Side-chain swaps in a minibinder against a Microvirga protein

The target is the RNA polymerase alpha subunit C-terminal domain-containing protein from Microvirga.

Target sequence: MQGDDLFPIKRFSQRVQESILEEFSGRCPSASELAQIPDPRLLKLPGFGPKTLRKIRSFTECGNRIASEVIVQSGTRLQSELDQLGREIGSLQEEFHRRQRELLSRLDLISSESLLRRSDCQRKA

Starting binder sequence: SPSLPEDLNLRLVMDLQIYFYKKFIEDISLFIKVVEEGDKKSMKKALKVFQKRKKEFDRILDEYVDDDDKEKFKEPYEINEHMIDTLKIFINN

This is the structural model for those sequences.
Amino acid sequence: MQGDDLFPIKRFSQRVQESILEEFSGRCPSASELAQIPDPRLLKLPGFGPKTLRKIRSFTECGNRIASEVIVQSGTRLQSELDQLGREIGSLQEEFHRRQRELLSRLDLISSESLLRRSDCQRKA
Amino acid sequence: SPSLPEDLNLRLVMDLQIYFYKKFIEDISLFIKVVEEGDKKSMKKALKVFQKRKKEFDRILDEYVDDDDKEKFKEPYEINEHMIDTLKIFINN
Repeated sequence: MQGDDLFPIKRFSQRVQESILEEFSGRCPSASELAQIPDPRLLKLPGFGPKTLRKIRSFTECGNRIASEVIVQSGTRLQSELDQLGREIGSLQEEFHRRQRELLSRLDLISSESLLRRSDCQRKA
Repeated sequence: SPSLPEDLNLRLVMDLQIYFYKKFIEDISLFIKVVEEGDKKSMKKALKVFQKRKKEFDRILDEYVDDDDKEKFKEPYEINEHMIDTLKIFINN
């Protein structure tokens, strides 16, 4: 059950780095995550030509050889990770709502009338 | 043409939700602090933090989040806008 190393993104051009990071919202993916993406999908990314794709696959090729067994194990592990992320999101949403309620309470104590009336005046104007 | 595999896309969206909520929790604490202190210099610094956050949120939502999933980000996104608008009012007051 060995997780794959992070993809060695720094070995690629800045444009390729930006495209990968944008695809994963600022997170550097694992080599296994990139190995699971079909070549035609990668070629759609900015800066991904055949040479870049070939270089990327040289780093994910070890993951490809393991991929059938890793995909089976990764699928089970991925579902467990998704379940844990869902619980974390739920906890953060509860904290968000508590903090939002705290914010409204503190603004009432300071000067909530001014804040609310200015917002209403802008809509009426 | 197909996008990322569905399970990887779901994981990406969930990681982003966690990011948005964690950044909101940090930002609301800063917001309360600077509003209670009443210091306009501190409010202007916080405003820049929240405006930079909004730019980052806008880019993430536009580039990586399908329309159907954007509702999951609505709460932290809208409160960031409210904190920006509120600080602008307090600074000009």

All structures here are computed models, and all binding outcomes are predicted from them rather than measured.

1. Is the binder swap L4E positive, negative or null for affinity? Null, by prediction. Neither leucine nor glutamate at this spot early in helix 1 keeps a steady contact with the target, although the pose shifts. The starting binder remains the reference, the best design so far, on which each candidate is built and against which it is judged.

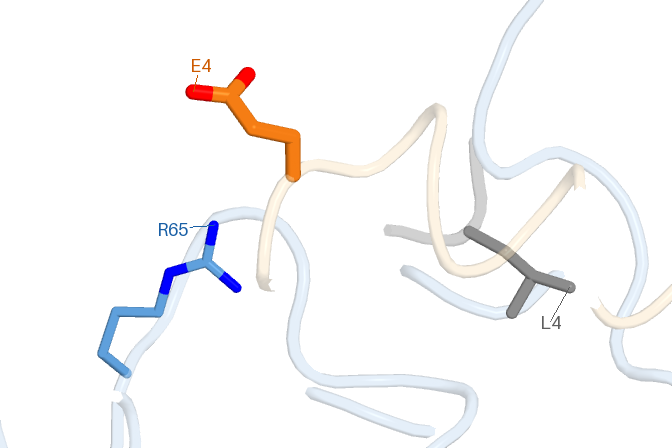
L4E near target R65, with the old binder laid onto the new pose, the old side chain gray, the new one orange and the target blue. Each close-up shows one of several predicted models, with close polar atoms joined by dashes; only those that persist from model to model count as bonds in the text.

2. Is M14I likely to hurt the interaction? Yes, predicted binding is worse. In helix 1, M14 lies against target L82, L85 and I89, whereas the isoleucine candidate cannot be placed confidently. This hydrophobic patch may need methionine's reach and flexibility, which a shorter, branched side chain lacks. M14 stays.

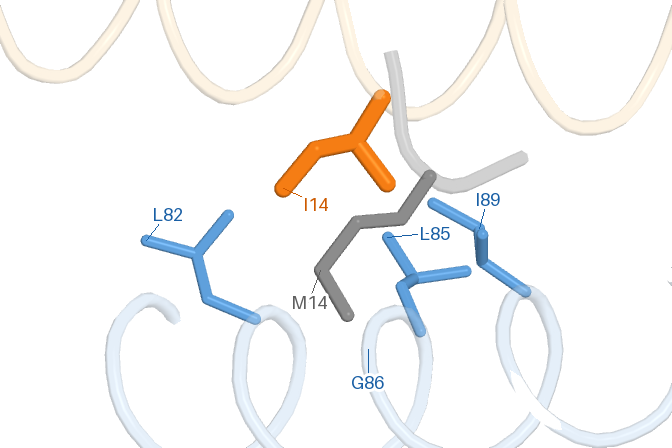
M14I beside target L82, L85, G86 and I89.

3. Would you expect H82F to destabilise the complex? No, the model predicts a far more stable one. H82, in helix 3, has no lasting partner, but phenylalanine meets target L103, L104 and L107 as the pose shifts. Burying these leucines under a nonpolar ring probably explains the gain. This candidate becomes the reference.

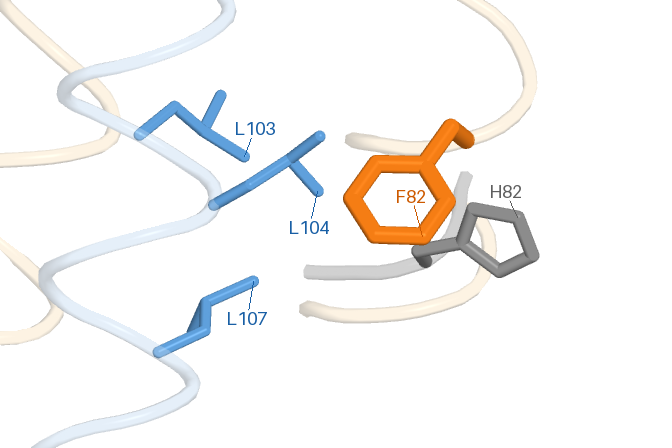
H82F with target L103, L104 and L107.

4. Does D7L/I79E bind better or worse than the reference? Better; predicted binding improves. In helix 1, L7 keeps aspartate's contact with target L78 and adds L82. In helix 3, E79 still rests on target F96 and Q100 and adds a hydrogen bond to Q100. The pose shifts, and binder R11 trades target L85 for L78. Either swap could be responsible, and both carry forward into the new reference.

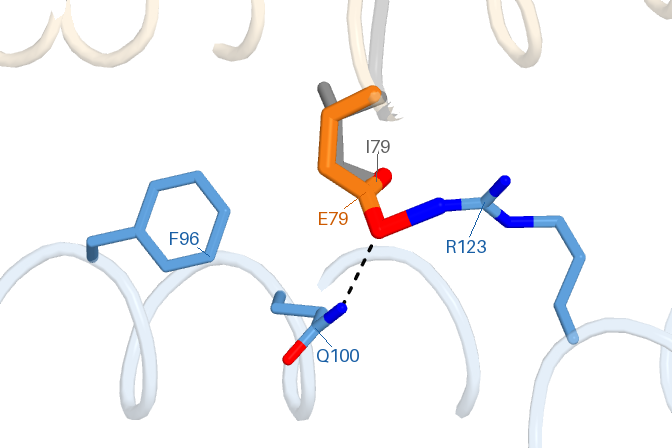
I79E with target F96, Q100 and R123, the old binder laid onto the new pose.

5. How would you rate R11D for affinity? Strongly negative, by prediction. Binder R11, in helix 1, lies along target L78 and L82 and forms a salt bridge with E81; with aspartate, no reliable pose emerges. A short acid would plausibly lose the packing and repel E81. The arginine stays.

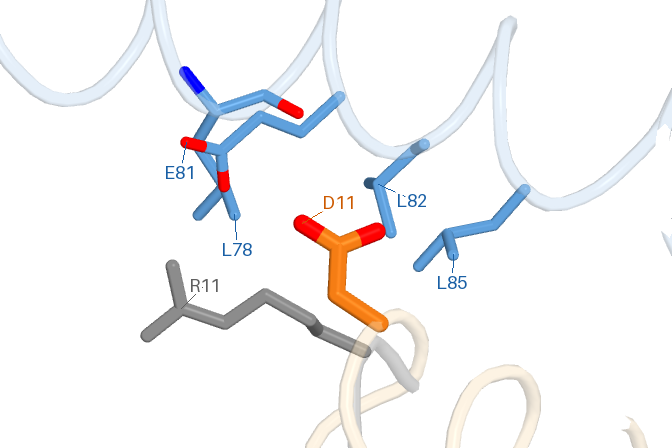
R11D laid onto the earlier design's pose, near target L78, E81, L82 and L85.

6. Could L12M hurt the interaction? No, it is expected to stay about the same. Neither side chain at this helix 1 position steadily engages the target, so the interface probably has little to lose or gain. The reference stands.

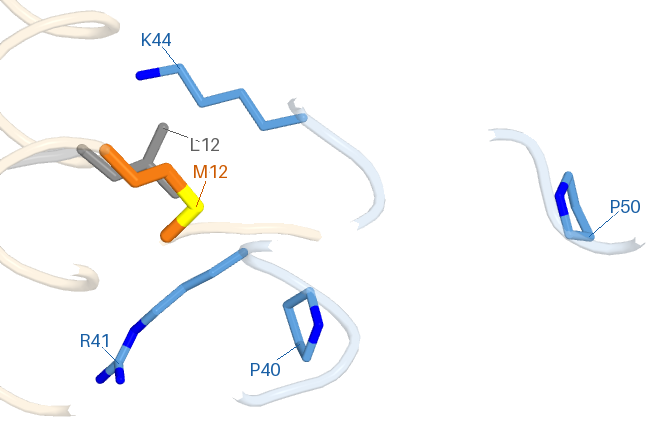
L12M with target P40, R41, K44 and P50.

7. Would E79T destabilise the complex? No, modelled stability is about the same. Threonine gives up glutamate's packing against target Q100 but still hydrogen-bonds to it and touches F96, suggesting that the negative charge is dispensable. The reference keeps E79.

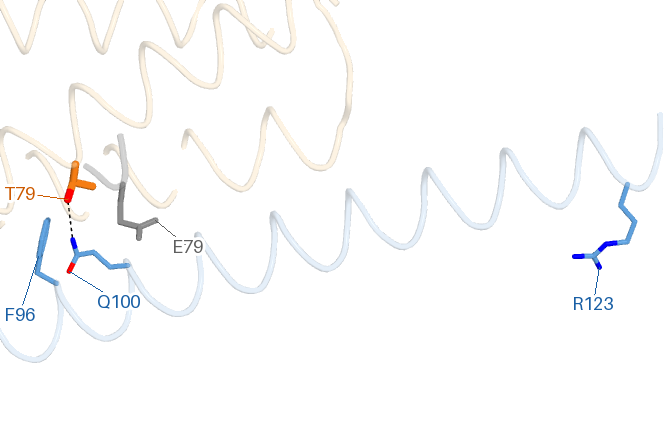
E79T beside target F96, Q100 and R123.

8. Does V35W/Y64R bind better or worse? Neither; the prediction is about the same. In helix 1, V35 touches target I110, while tryptophan meets L107 instead, and binder F90 loses its own contact with that leucine. In helix 2, Y64 only grazes target L43, and arginine finds no steady partner. Gains and losses may cancel, and neither swap is kept.

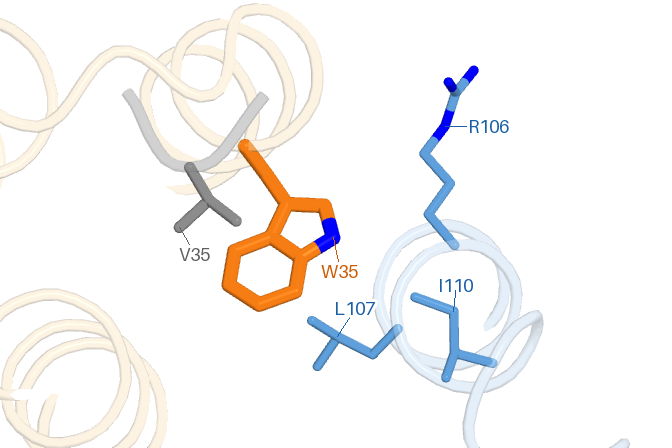
V35W with target R106, L107 and I110.

9. Is L10W/E36L positive, negative or null for affinity? Strongly negative in the model. L10 sits against target L82, which tryptophan hardly reaches. At the other end of helix 1, L36 still touches target R106 but cannot make glutamate's salt bridge. Binder R11, E75 and M83 lose packing with target L78, H97 and L103 respectively, while binder F24 gains target R99. Poor fit, lost charge pairing or both could be responsible, and the pair is dropped.

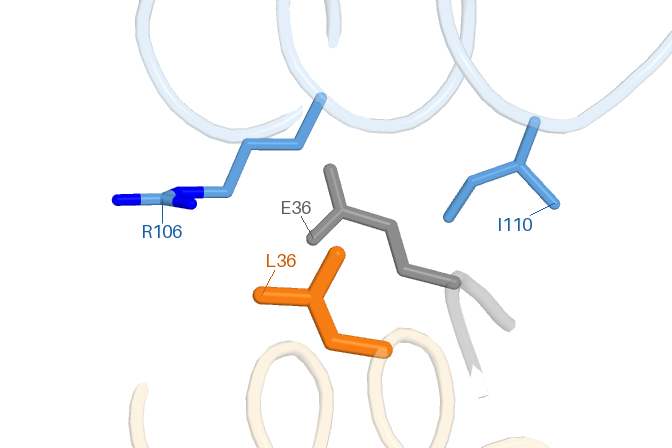
E36L beside target R106 and I110.

10. Is E79I likely to hurt the interaction? No, predicted binding holds about level. Restoring isoleucine removes the hydrogen bond to target Q100 while retaining packing against F96 and Q100. Undoing this half of candidate 4 costs little, which points to D7L as the source of that gain, probably through better coverage of the target's leucines. The reference is unchanged.

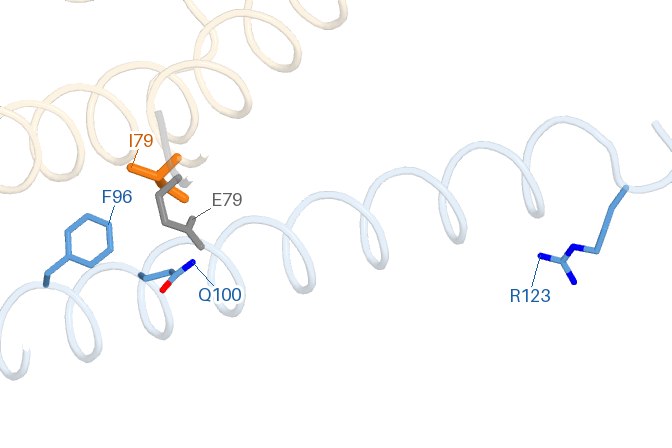
E79I with target F96, Q100 and R123.

11. Would you expect F90I to destabilise the complex? No, computed stability stays about the same. F90, late in helix 3, touches target L107, and isoleucine loses that contact. It may be dispensable because binder F31 and F82 also cover this leucine. F90 stays.

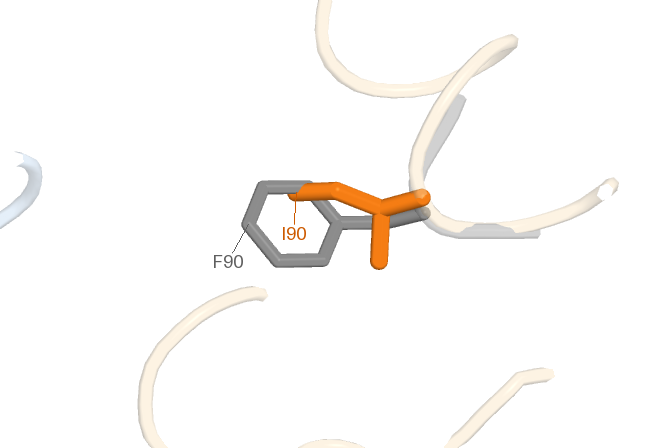
F90I, the old binder laid onto the new pose, with no target residue close enough to draw.

12. Does R11E/I32L bind better or worse than the reference? Far worse; predicted binding drops sharply. Binder E11 still touches target L78 but puts a negative charge beside E81, where arginine made a salt bridge. Further along helix 1, L32 keeps target E102 and R106 but loses L103. The pose shifts, and binder E36 loses packing against target R106. Repulsion would agree with R11D, though I32L may contribute. Neither is kept.

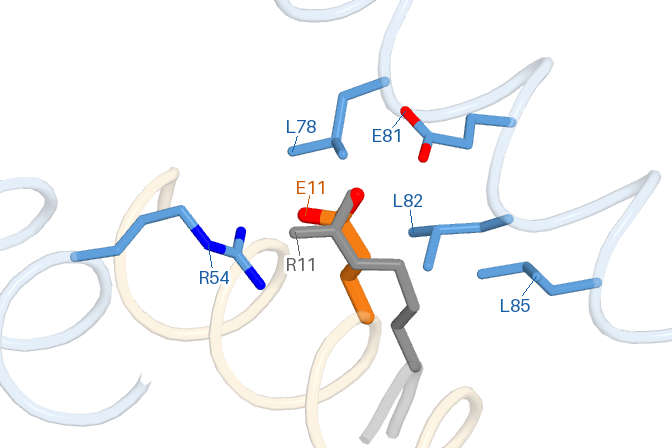
R11E among target R54, L78, E81, L82 and L85.

13. How does I89F rate for affinity? Null, the model suggests. Neither residue at this helix 3 position holds a target contact. Elsewhere, binder V35 loses touch with target I110 at no evident cost. The reference stands.

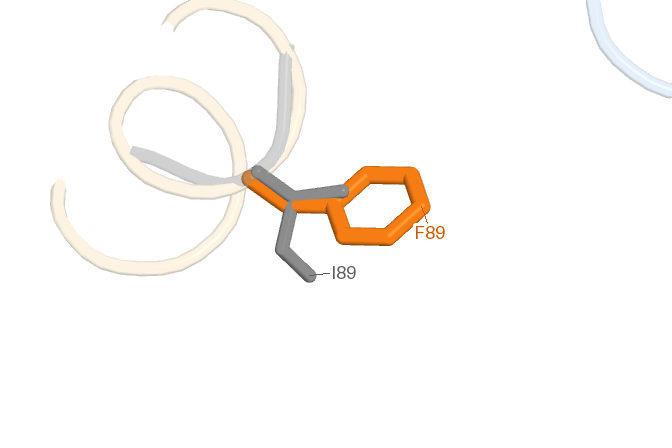
I89F, the old binder laid onto the new pose, with no target residue near enough to show.

14. Might L7E/Y21W hurt the interaction? Yes, it is predicted to hurt badly. E7 keeps target L78 but loses L82. In the middle of helix 1, tryptophan retains tyrosine's packing against target L92, Q93 and F96 but lacks its hydrogen bond to Q93. The pose shifts, separating binder R11 from target L78 and binder E75 from target H97. Lost nonpolar coverage and lost hydrogen bonds may both matter, and the pair is discarded.

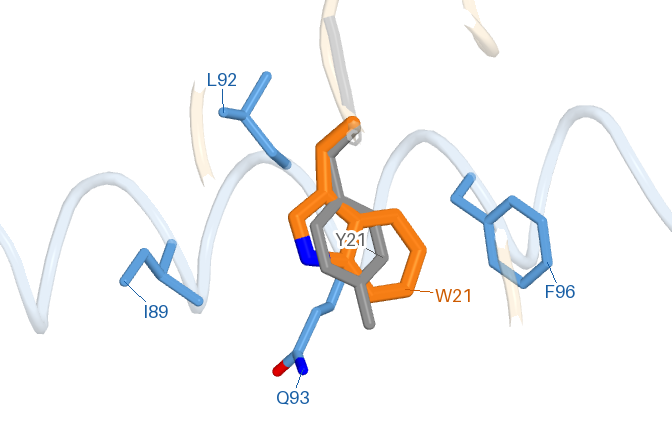
Y21W with target I89, L92, Q93 and F96, the old binder laid onto the new pose.

15. Would I28K destabilise the complex? Yes, severely, according to the model. Lysine touches target R99 and L103 from helix 1, as isoleucine does, but probably pays for bringing a positive charge beside an arginine and a leucine. The pose shifts: binder S29 loses its hydrogen bond to target R99, and binder I32 and V35 lose target E102 and I110 respectively. I28 stays.

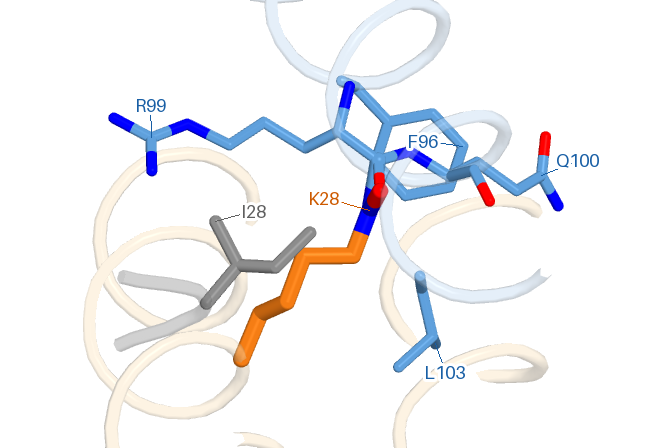
I28K among target F96, R99, Q100 and L103.

16. Does F24A bind better or worse? Better; computed binding improves. Both phenylalanine and alanine touch target F96 from helix 1, so the contacts do not explain the gain. The smaller side chain may relieve crowding around the target's ring. This candidate becomes the reference.

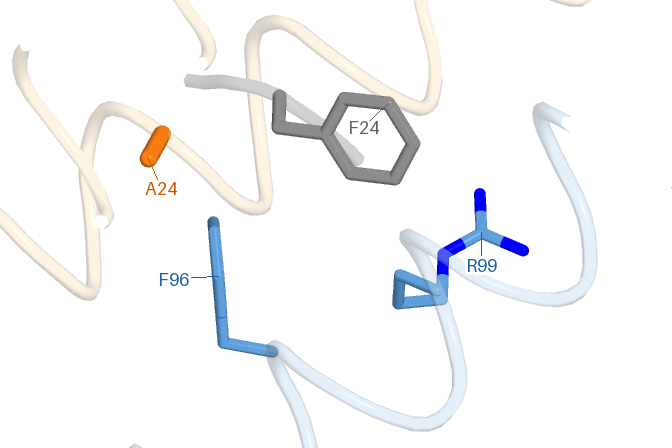
F24A beside target F96 and R99.

17. Is N9W positive, negative or null for affinity? The predicted effect is null. N9, in helix 1, has no steady partner, and tryptophan merely brushes target R54, while binder L4 picks up target I71. These contacts lie outside the main site and seem to add little. The swap is not kept.

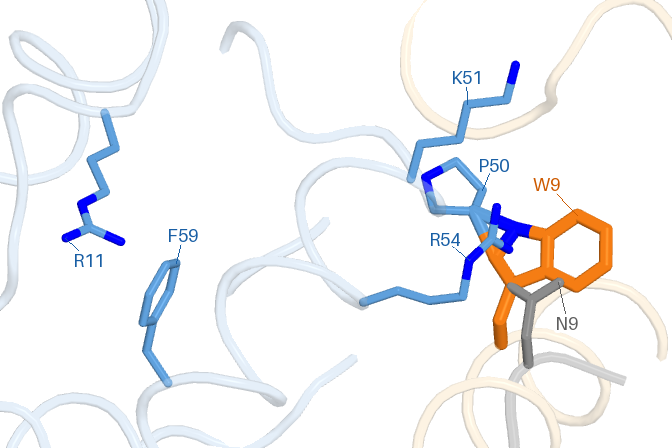
N9W with target R11, P50, K51, R54 and F59.

18. Is E6D likely to hurt the interaction? No, it is predicted to remain much the same. E6, in helix 1, has no lasting contact, while aspartate, in a shifted pose, forms a salt bridge with the target's own R11. An exposed ion pair may barely repay the hydration it displaces. The reference stands.

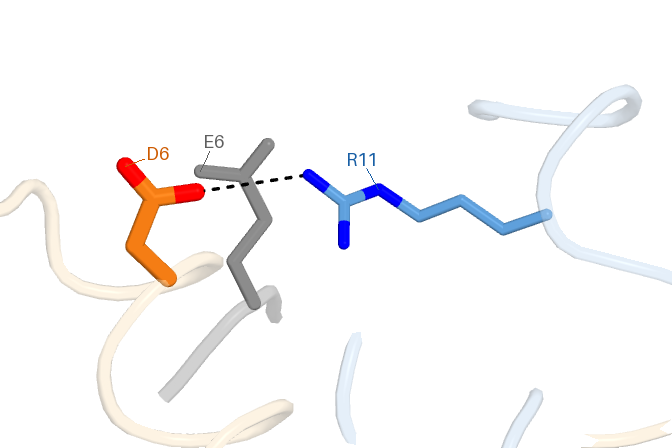
E6D beside target R11.

The best design overall is candidate 16, which carries D7L/F24A/I79E/H82F. It has a confidently modelled interface and is predicted to bind far better than the start.

Final binder sequence: SPSLPELLNLRLVMDLQIYFYKKAIEDISLFIKVVEEGDKKSMKKALKVFQKRKKEFDRILDEYVDDDDKEKFKEPYEENEFMIDTLKIFINN

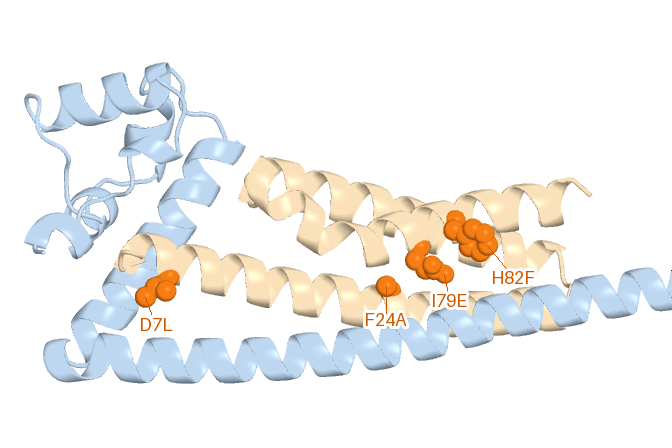
The whole final complex, with the target pale blue, the binder pale orange and side chains that differ from the start as orange spheres.

The predictions favor a binder whose helices 1 and 3 cover the target's largely hydrophobic helical face from L78 to I110. At one end, they favor leucine at binder position 7 and flexible methionine at 14, against target L78, L82, L85 and I89. Toward the other, they favor a nonpolar residue at binder position 28 and phenylalanine at 82, over target L103, L104 and L107. Beside target F96, small alanine does better than phenylalanine at binder position 24, while position 79 accepts isoleucine, glutamate or threonine.

Among polar contacts, the predictions most clearly favor binder R11 opposite target E81. Binder Y21 and E36, paired with target Q93 and R106, also look worth keeping, as do binder L10 and I32, though each is tested only in a double swap. The models argue against an acid at binder position 11, isoleucine at 14 and lysine at 28, and show little reward for the swaps tried at peripheral positions 4, 6, 9, 12, 89 and 90.